# Mutating a minibinder against a bacterial thioredoxin domain-containing protein

The target is a thioredoxin domain-containing protein from bacteria.

Target sequence: MMPVKLRYFPIYAVVLATVLVGASPATAQVMKTPMVNKHLYSSTADAHADIAAALKQARLENKRVILDFGGDWCGDCQVLDIYMHQSPNAELVEKHFVVVHIDIGRFDKNTDVARTYNIPLNKGVPALAVLDARGKLLYSQKTGEFEDMRNMSSKSVTDFLNRWKA

Starting binder sequence: QLTEEERLLRKIRREAKKILRNLGYDEDGGKLDPEEYEDNLAYVERMILRNWPFFEELLEDDDDDDD

Every structure here is a prediction, and each effect on binding is computed from those structures rather than measured.

## Round 1: V to Q at position 44

Problem: What happens when the binder's second helix changes from V to Q at position 44?

Solution: The mutation is predicted to be helpful and gives a new running best. V44 rests against target N122, whereas Q44 hydrogen-bonds to that residue's backbone. The pose shifts, and binder Y43 gains contact with target G124. An amide probably suits this loop because it can pair with exposed backbone, which valine's side chain cannot.

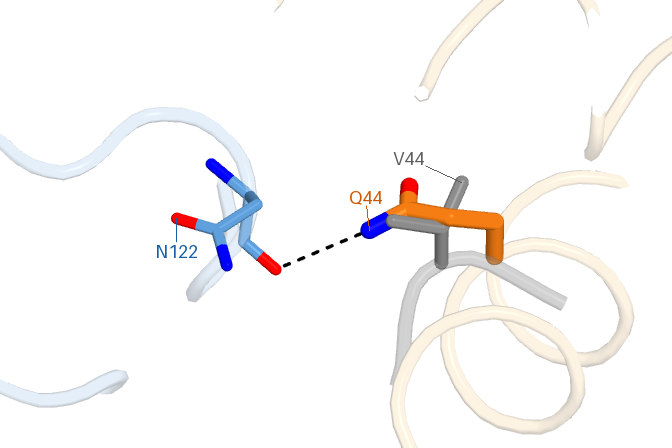
V to Q at position 44 is shown near target N122, with the old side chain gray, the new one orange and target residues blue. Dashes in these pictures mark polar contacts in a single prediction; some don't hold up in repeat predictions, and the text doesn't count them.

## Round 2: I to V at position 19

Problem: Does I to V at position 19, in the first helix, matter?

Solution: It is predicted to be harmless but no improvement, so I19 stays. Both side chains lie against target F107, suggesting that this hydrophobic contact can spare a carbon.

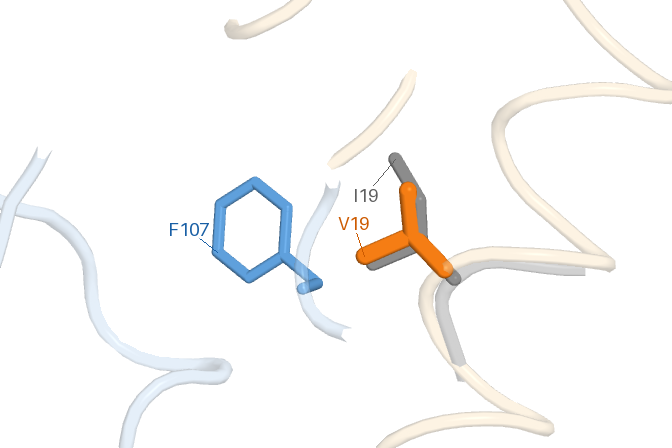
I to V at position 19 is shown with target F107.

## Round 3: R to Q at position 50

Problem: How does R to Q at position 50, in the second helix, fare?

Solution: It ranks lower, and R50 is retained. Arginine forms salt bridges with target D76 and D148 and hydrogen-bonds to the backbone of target E147. In a shifted pose, glutamine keeps only a backbone hydrogen bond to target R150. Losing the acidic partners apparently outweighs any relief from having a positive charge near R150.

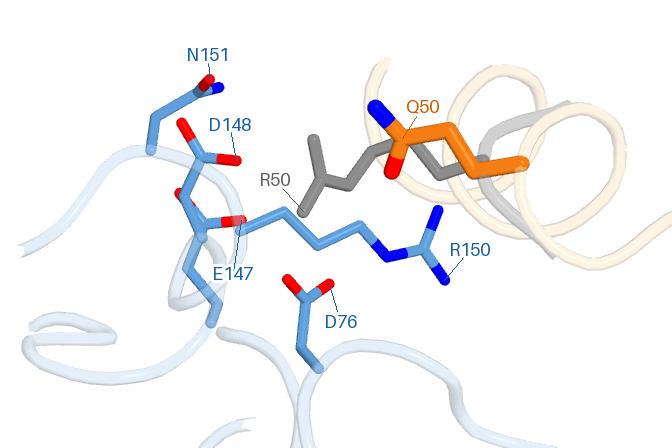
R to Q at position 50 is shown with target D76, E147, D148 and R150.

## Round 4: L to K at position 58

Problem: What follows from L to K at position 58, in the third helix?

Solution: The variant ranks about level with the running best, which stands. The binder repositions, but lysine lies against target R106 as leucine does. Its long hydrocarbon stem may provide a similar surface despite the charged tip.

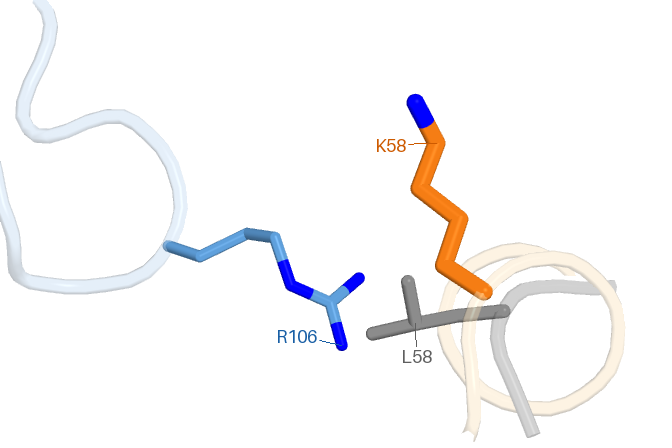
L to K at position 58 is shown with target R106.

## Round 5: R to N at position 50

Problem: What does a short amide do, with R to N at position 50?

Solution: This is a poorer predicted binder and is set aside. Asparagine keeps the backbone hydrogen bond to target R150 but loses arginine's links to target D76, E147 and D148. As the pose moves, binder Y43 also loses its hydrogen bond to E147. Both amides fall short, pointing to a need for charge, reach or both.

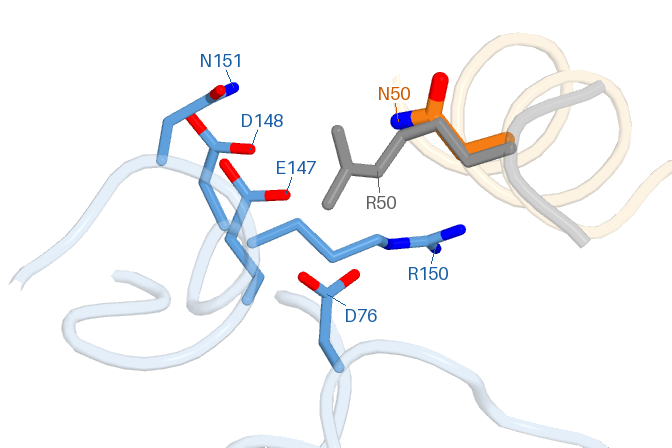
R to N at position 50 is shown with target D76, E147, D148 and R150.

## Round 6: L to N at position 23

Problem: How does the complex respond to L to N at position 23, in the first helix?

Solution: The mutation is predicted to destabilize it severely, so L23 stays. Leucine nestles among target F107, T111, L121 and N122. With asparagine, the binder cannot be placed reliably, and its contacts are unknown. A polar amide is probably a poor match for the greasy surface of F107 and L121.

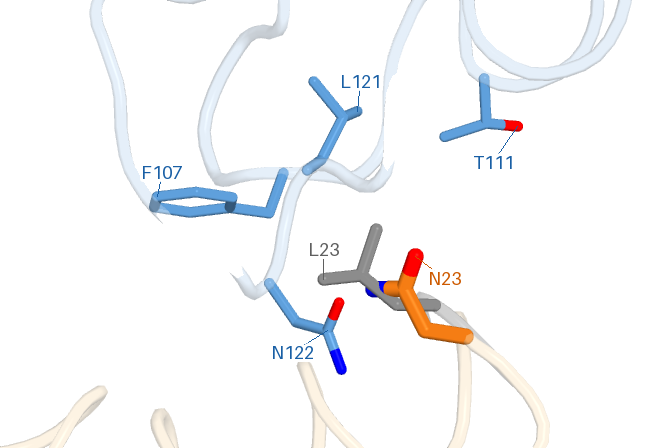
L to N at position 23 is shown with target F107, T111, L121 and N122, the variant overlaid on the earlier pose.

## Round 7: N to Q at position 40

Problem: N to Q at position 40 lengthens an amide in the second helix. What results?

Solution: The variant ranks higher and becomes the running best. Q40 preserves the hydrogen bond to target N122 and also nestles against it. In the adjusted pose, binder Y43 gains a hydrogen bond to the backbone of target G124. The extra methylene plausibly allows a closer fit along this loop.

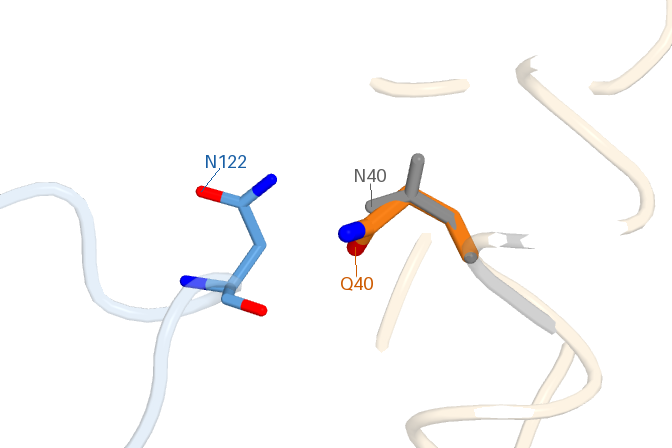
N to Q at position 40 is shown with target N122, the old binder overlaid on the new pose.

## Round 8: L to K at position 8

Problem: What is the effect of L to K at position 8, early in the first helix?

Solution: It is predicted to stabilize the complex, and K8 joins the running best. Neither side chain touches the target consistently. The pose changes, but direct contacts do not explain the gain.

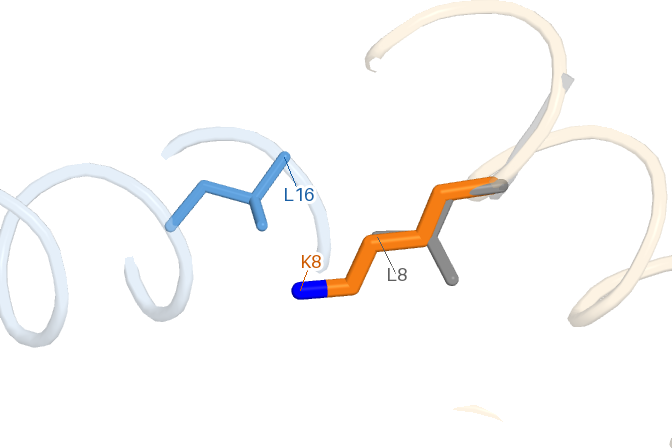
L to K at position 8 is shown with target L16.

## Round 9: L to S at position 9

Problem: Next door, how does L to S at position 9 compare?

Solution: Predicted binding is essentially unchanged, and L9 remains. Although the binder shifts, neither residue has a lasting target contact, consistent with a position outside the interface.

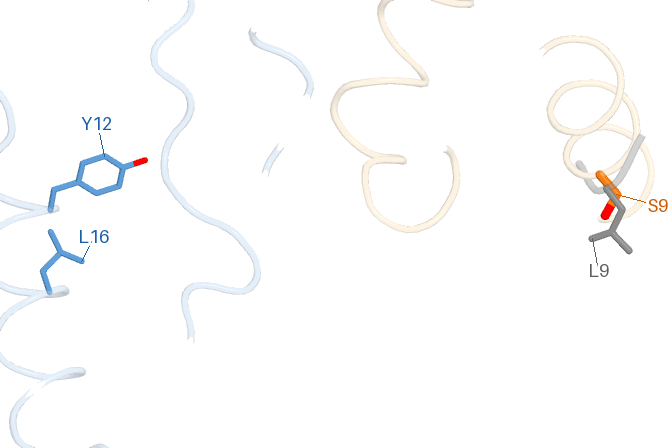
L to S at position 9 is shown with target Y12 and L16.

## Round 10: N to A at position 51

Problem: What comes of N to A at position 51, in the second helix?

Solution: It ranks far lower and is dropped. N51 sits against target W73 and hydrogen-bonds to the backbone of target G75. The alanine variant yields no trustworthy placement. A methyl side chain cannot supply that bond, which may help anchor the binder.

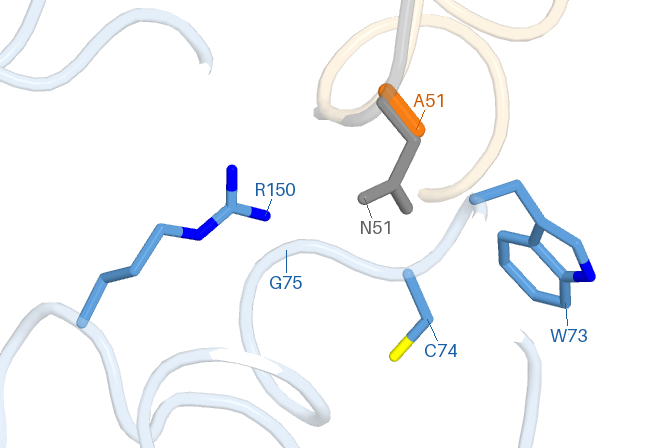
N to A at position 51 is shown with target W73, C74, G75 and R150, the variant overlaid on the earlier pose.

## Round 11: F to Q at position 54

Problem: Where does F to Q at position 54, in the third helix, leave the design?

Solution: It is a better predicted binder and takes over as the running best. F54 contacts target W73, while Q54 reaches both W73 and target V36. With the pose shifted, binder N22 moves its hydrogen bond from the backbone of target R106 to that of F107, and binder Y43 loses its packing against target G124. The flexible side chain may fit better, though the wider rearrangement could also contribute.

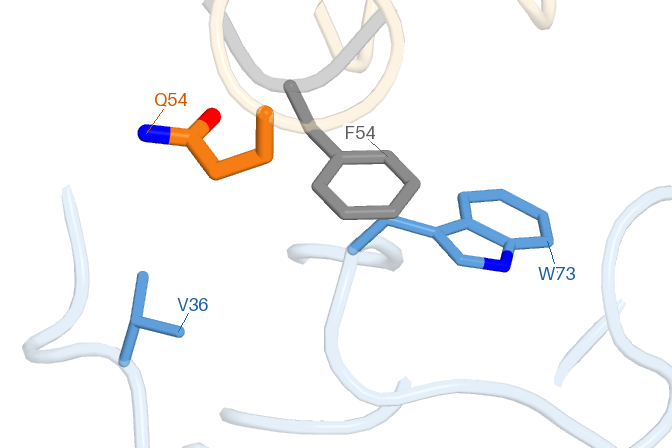
F to Q at position 54 is shown with target V36 and W73.

## Round 12: K to D at position 18

Problem: K to D at position 18 reverses a charge in the first helix. Does the ranking move?

Solution: It stays about the same, so K18 is kept. Lysine lies near the similarly charged target R106, whereas aspartate only grazes it. The repulsion may be mild, and no salt bridge replaces it.

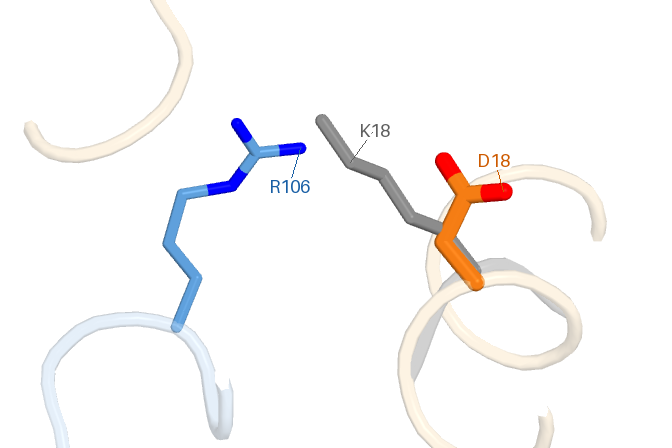
K to D at position 18 is shown with target R106.

## Round 13: Q to E at position 54

Problem: What happens when an amide becomes an acid, with Q to E at position 54?

Solution: The mutation is predicted to be harmful, and Q54 stays. Glutamate forms a salt bridge with target R106 but gives up contact with target V36 and W73, while binder Y43 regains packing against target G124. Both F and Q at this position touch W73, so the salt bridge seems a poor exchange for that surface.

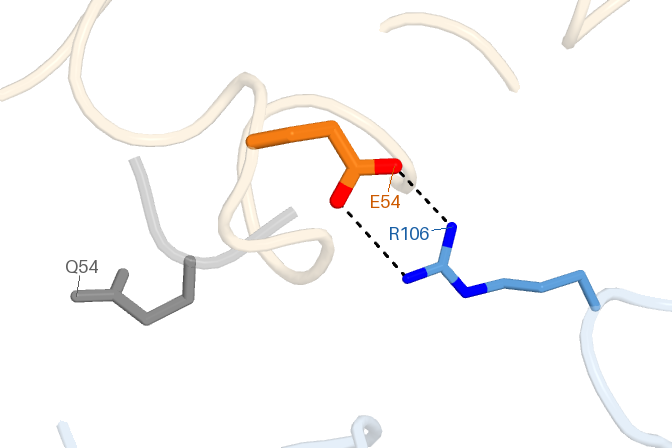
Q to E at position 54 is shown with target R106, the old binder overlaid on the new pose.

## Round 14: N to L at position 51

Problem: How does a nonpolar side chain of similar size fare, with N to L at position 51?

Solution: The result is a much poorer predicted binder and is discarded. No dependable arrangement of the complex emerges. Leucine could in principle cover target W73, but its side chain cannot reproduce asparagine's hydrogen bond to target G75, suggesting that bulk alone is insufficient.

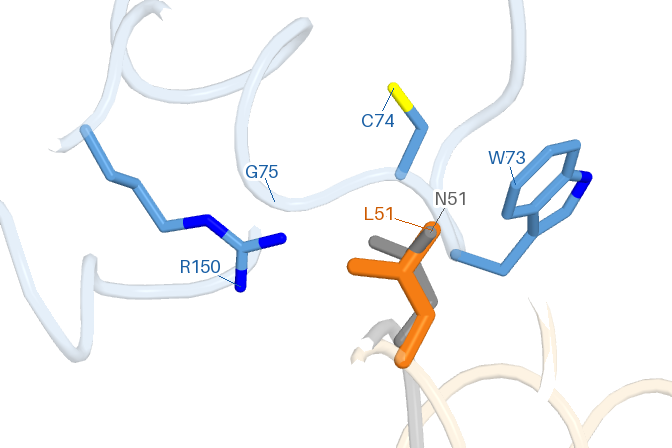
N to L at position 51 is shown with target W73, C74, G75 and R150, the variant overlaid on the earlier pose.

## Round 15: N to A at position 51

Problem: With Q54 now in the binder, what does N to A at position 51 do?

Solution: It is predicted to be very harmful, so N51 remains. This time the binder can be placed: alanine still touches target W73, but the bond to target G75 is gone. Binder Y43 trades its hydrogen bond to target G124 for packing, binder R50 gains a salt bridge with target D148, and binder F55 meets target R106. These gains do not compensate, strengthening the inference that the G75 bond matters.

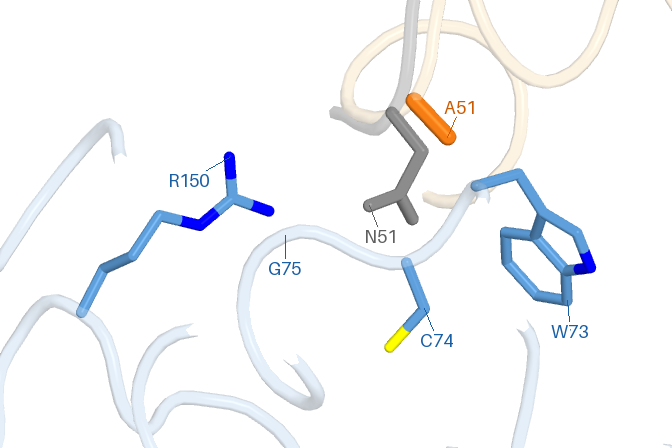
N to A at position 51 is shown with target W73, C74, G75 and R150.

## Round 16: Y to Q at position 43

Problem: What does Y to Q at position 43 do in the second helix?

Solution: The mutation is predicted to be neutral and is not carried forward. Y43 lies against target K123 and E147, hydrogen-bonding to E147 and the backbone of target G124. Glutamine instead bonds to the backbone of target N122, which may offset those losses.

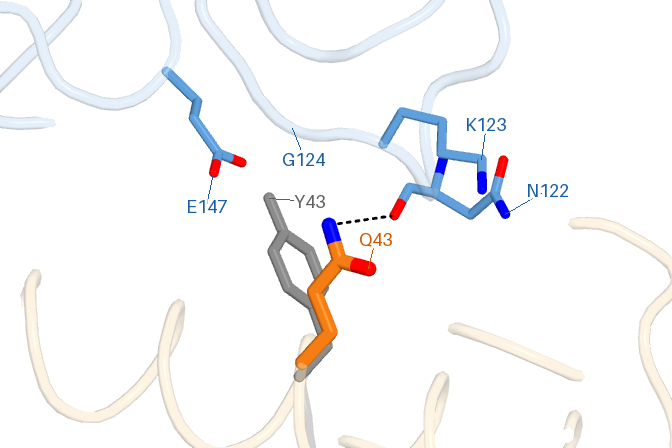
Y to Q at position 43 is shown with target N122, K123, G124 and E147.

## Round 17: F to W at position 55

Problem: F to W at position 55 enlarges an aromatic group in the third helix. How does it rank?

Solution: It ranks alongside the running best, which keeps F55. Phenylalanine touches target W73, and tryptophan also reaches target R106 and F107. The contacts do not explain why this broader coverage brings no gain.

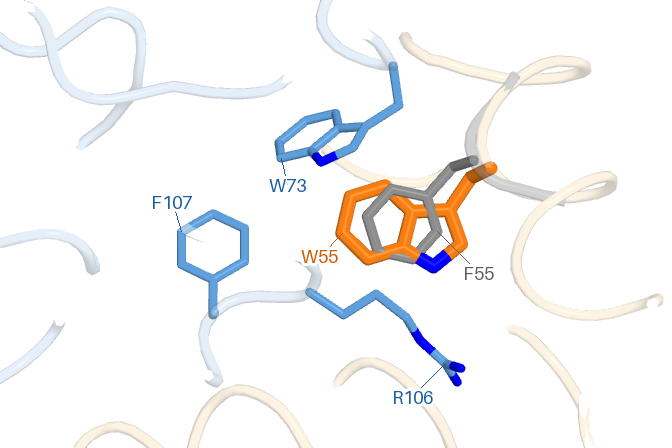
F to W at position 55 is shown with target W73, R106 and F107.

## Round 18: L to R at position 59

Problem: What follows from L to R at position 59, in the third helix?

Solution: It is predicted to destabilize the complex greatly and is rejected. L59 merely brushes target R106, and arginine finds no consistent partner. In the altered pose, binder E15 loses its salt bridge with R106, binder K18 is no longer near R106, and binder N22 loses packing against target F107. New contacts from binder Y43, R50 and W52, to target G124, E147 and R106 respectively, do not make up for this. Repulsion between the new arginine and R106 may drive the rearrangement.

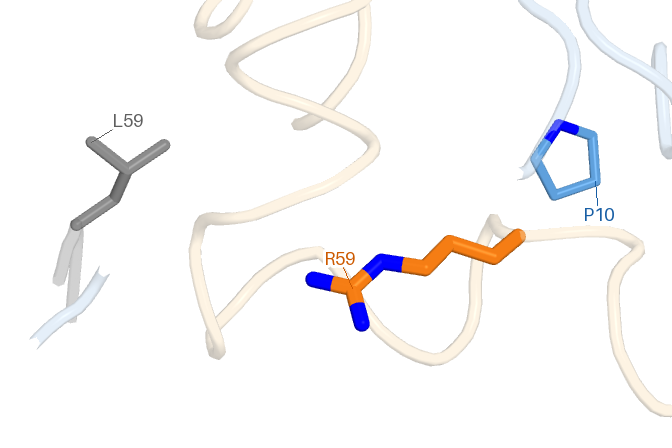
L to R at position 59 is shown with target P10, the old binder overlaid on the new pose.

## The resulting design

The overall best combines V to Q at position 44, N to Q at position 40, L to K at position 8 and F to Q at position 54. It ranks far higher than the start, and its interface is predicted with confidence.

Final sequence: QLTEEERKLRKIRREAKKILRNLGYDEDGGKLDPEEYEDQLAYQERMILRNWPQFEELLEDDDDDDD

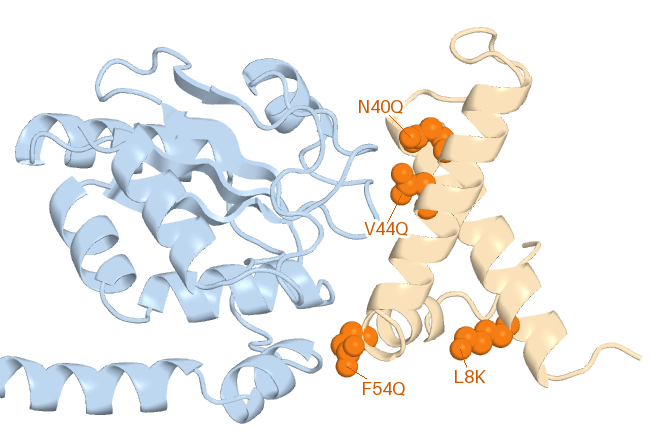
The whole final complex is shown with the target pale blue, the binder pale orange and side chains that differ from the start as orange spheres.

## What this target wants from a binder

The predictions favor nonpolar cover for target W73, F107 and L121, supplied by binder I19, L23, M47, F55 and L58. Position 23 appears to need a hydrophobic side chain, while the binder tolerates V at 19, W at 55 and K at 58.

Around that patch, they favor amides. Binder N51 bonds to the backbone of target G75, binder Q40 and Q44 engage target N122, and binder Q54 lies against target V36 and W73. Position 43 accepts Y or Q. Arginine is preferred to Q or N at position 50, although its early salt bridges are not evident in the final model. Lysine is favored at position 8 for reasons the contacts leave open.

The predictions argue against a small polar residue at binder position 23, a nonpolar one at 51, an acid at 54 and arginine at 59. They also give little reason to chase further contacts with target R106, which already pairs with binder E15 and D62 in the final model.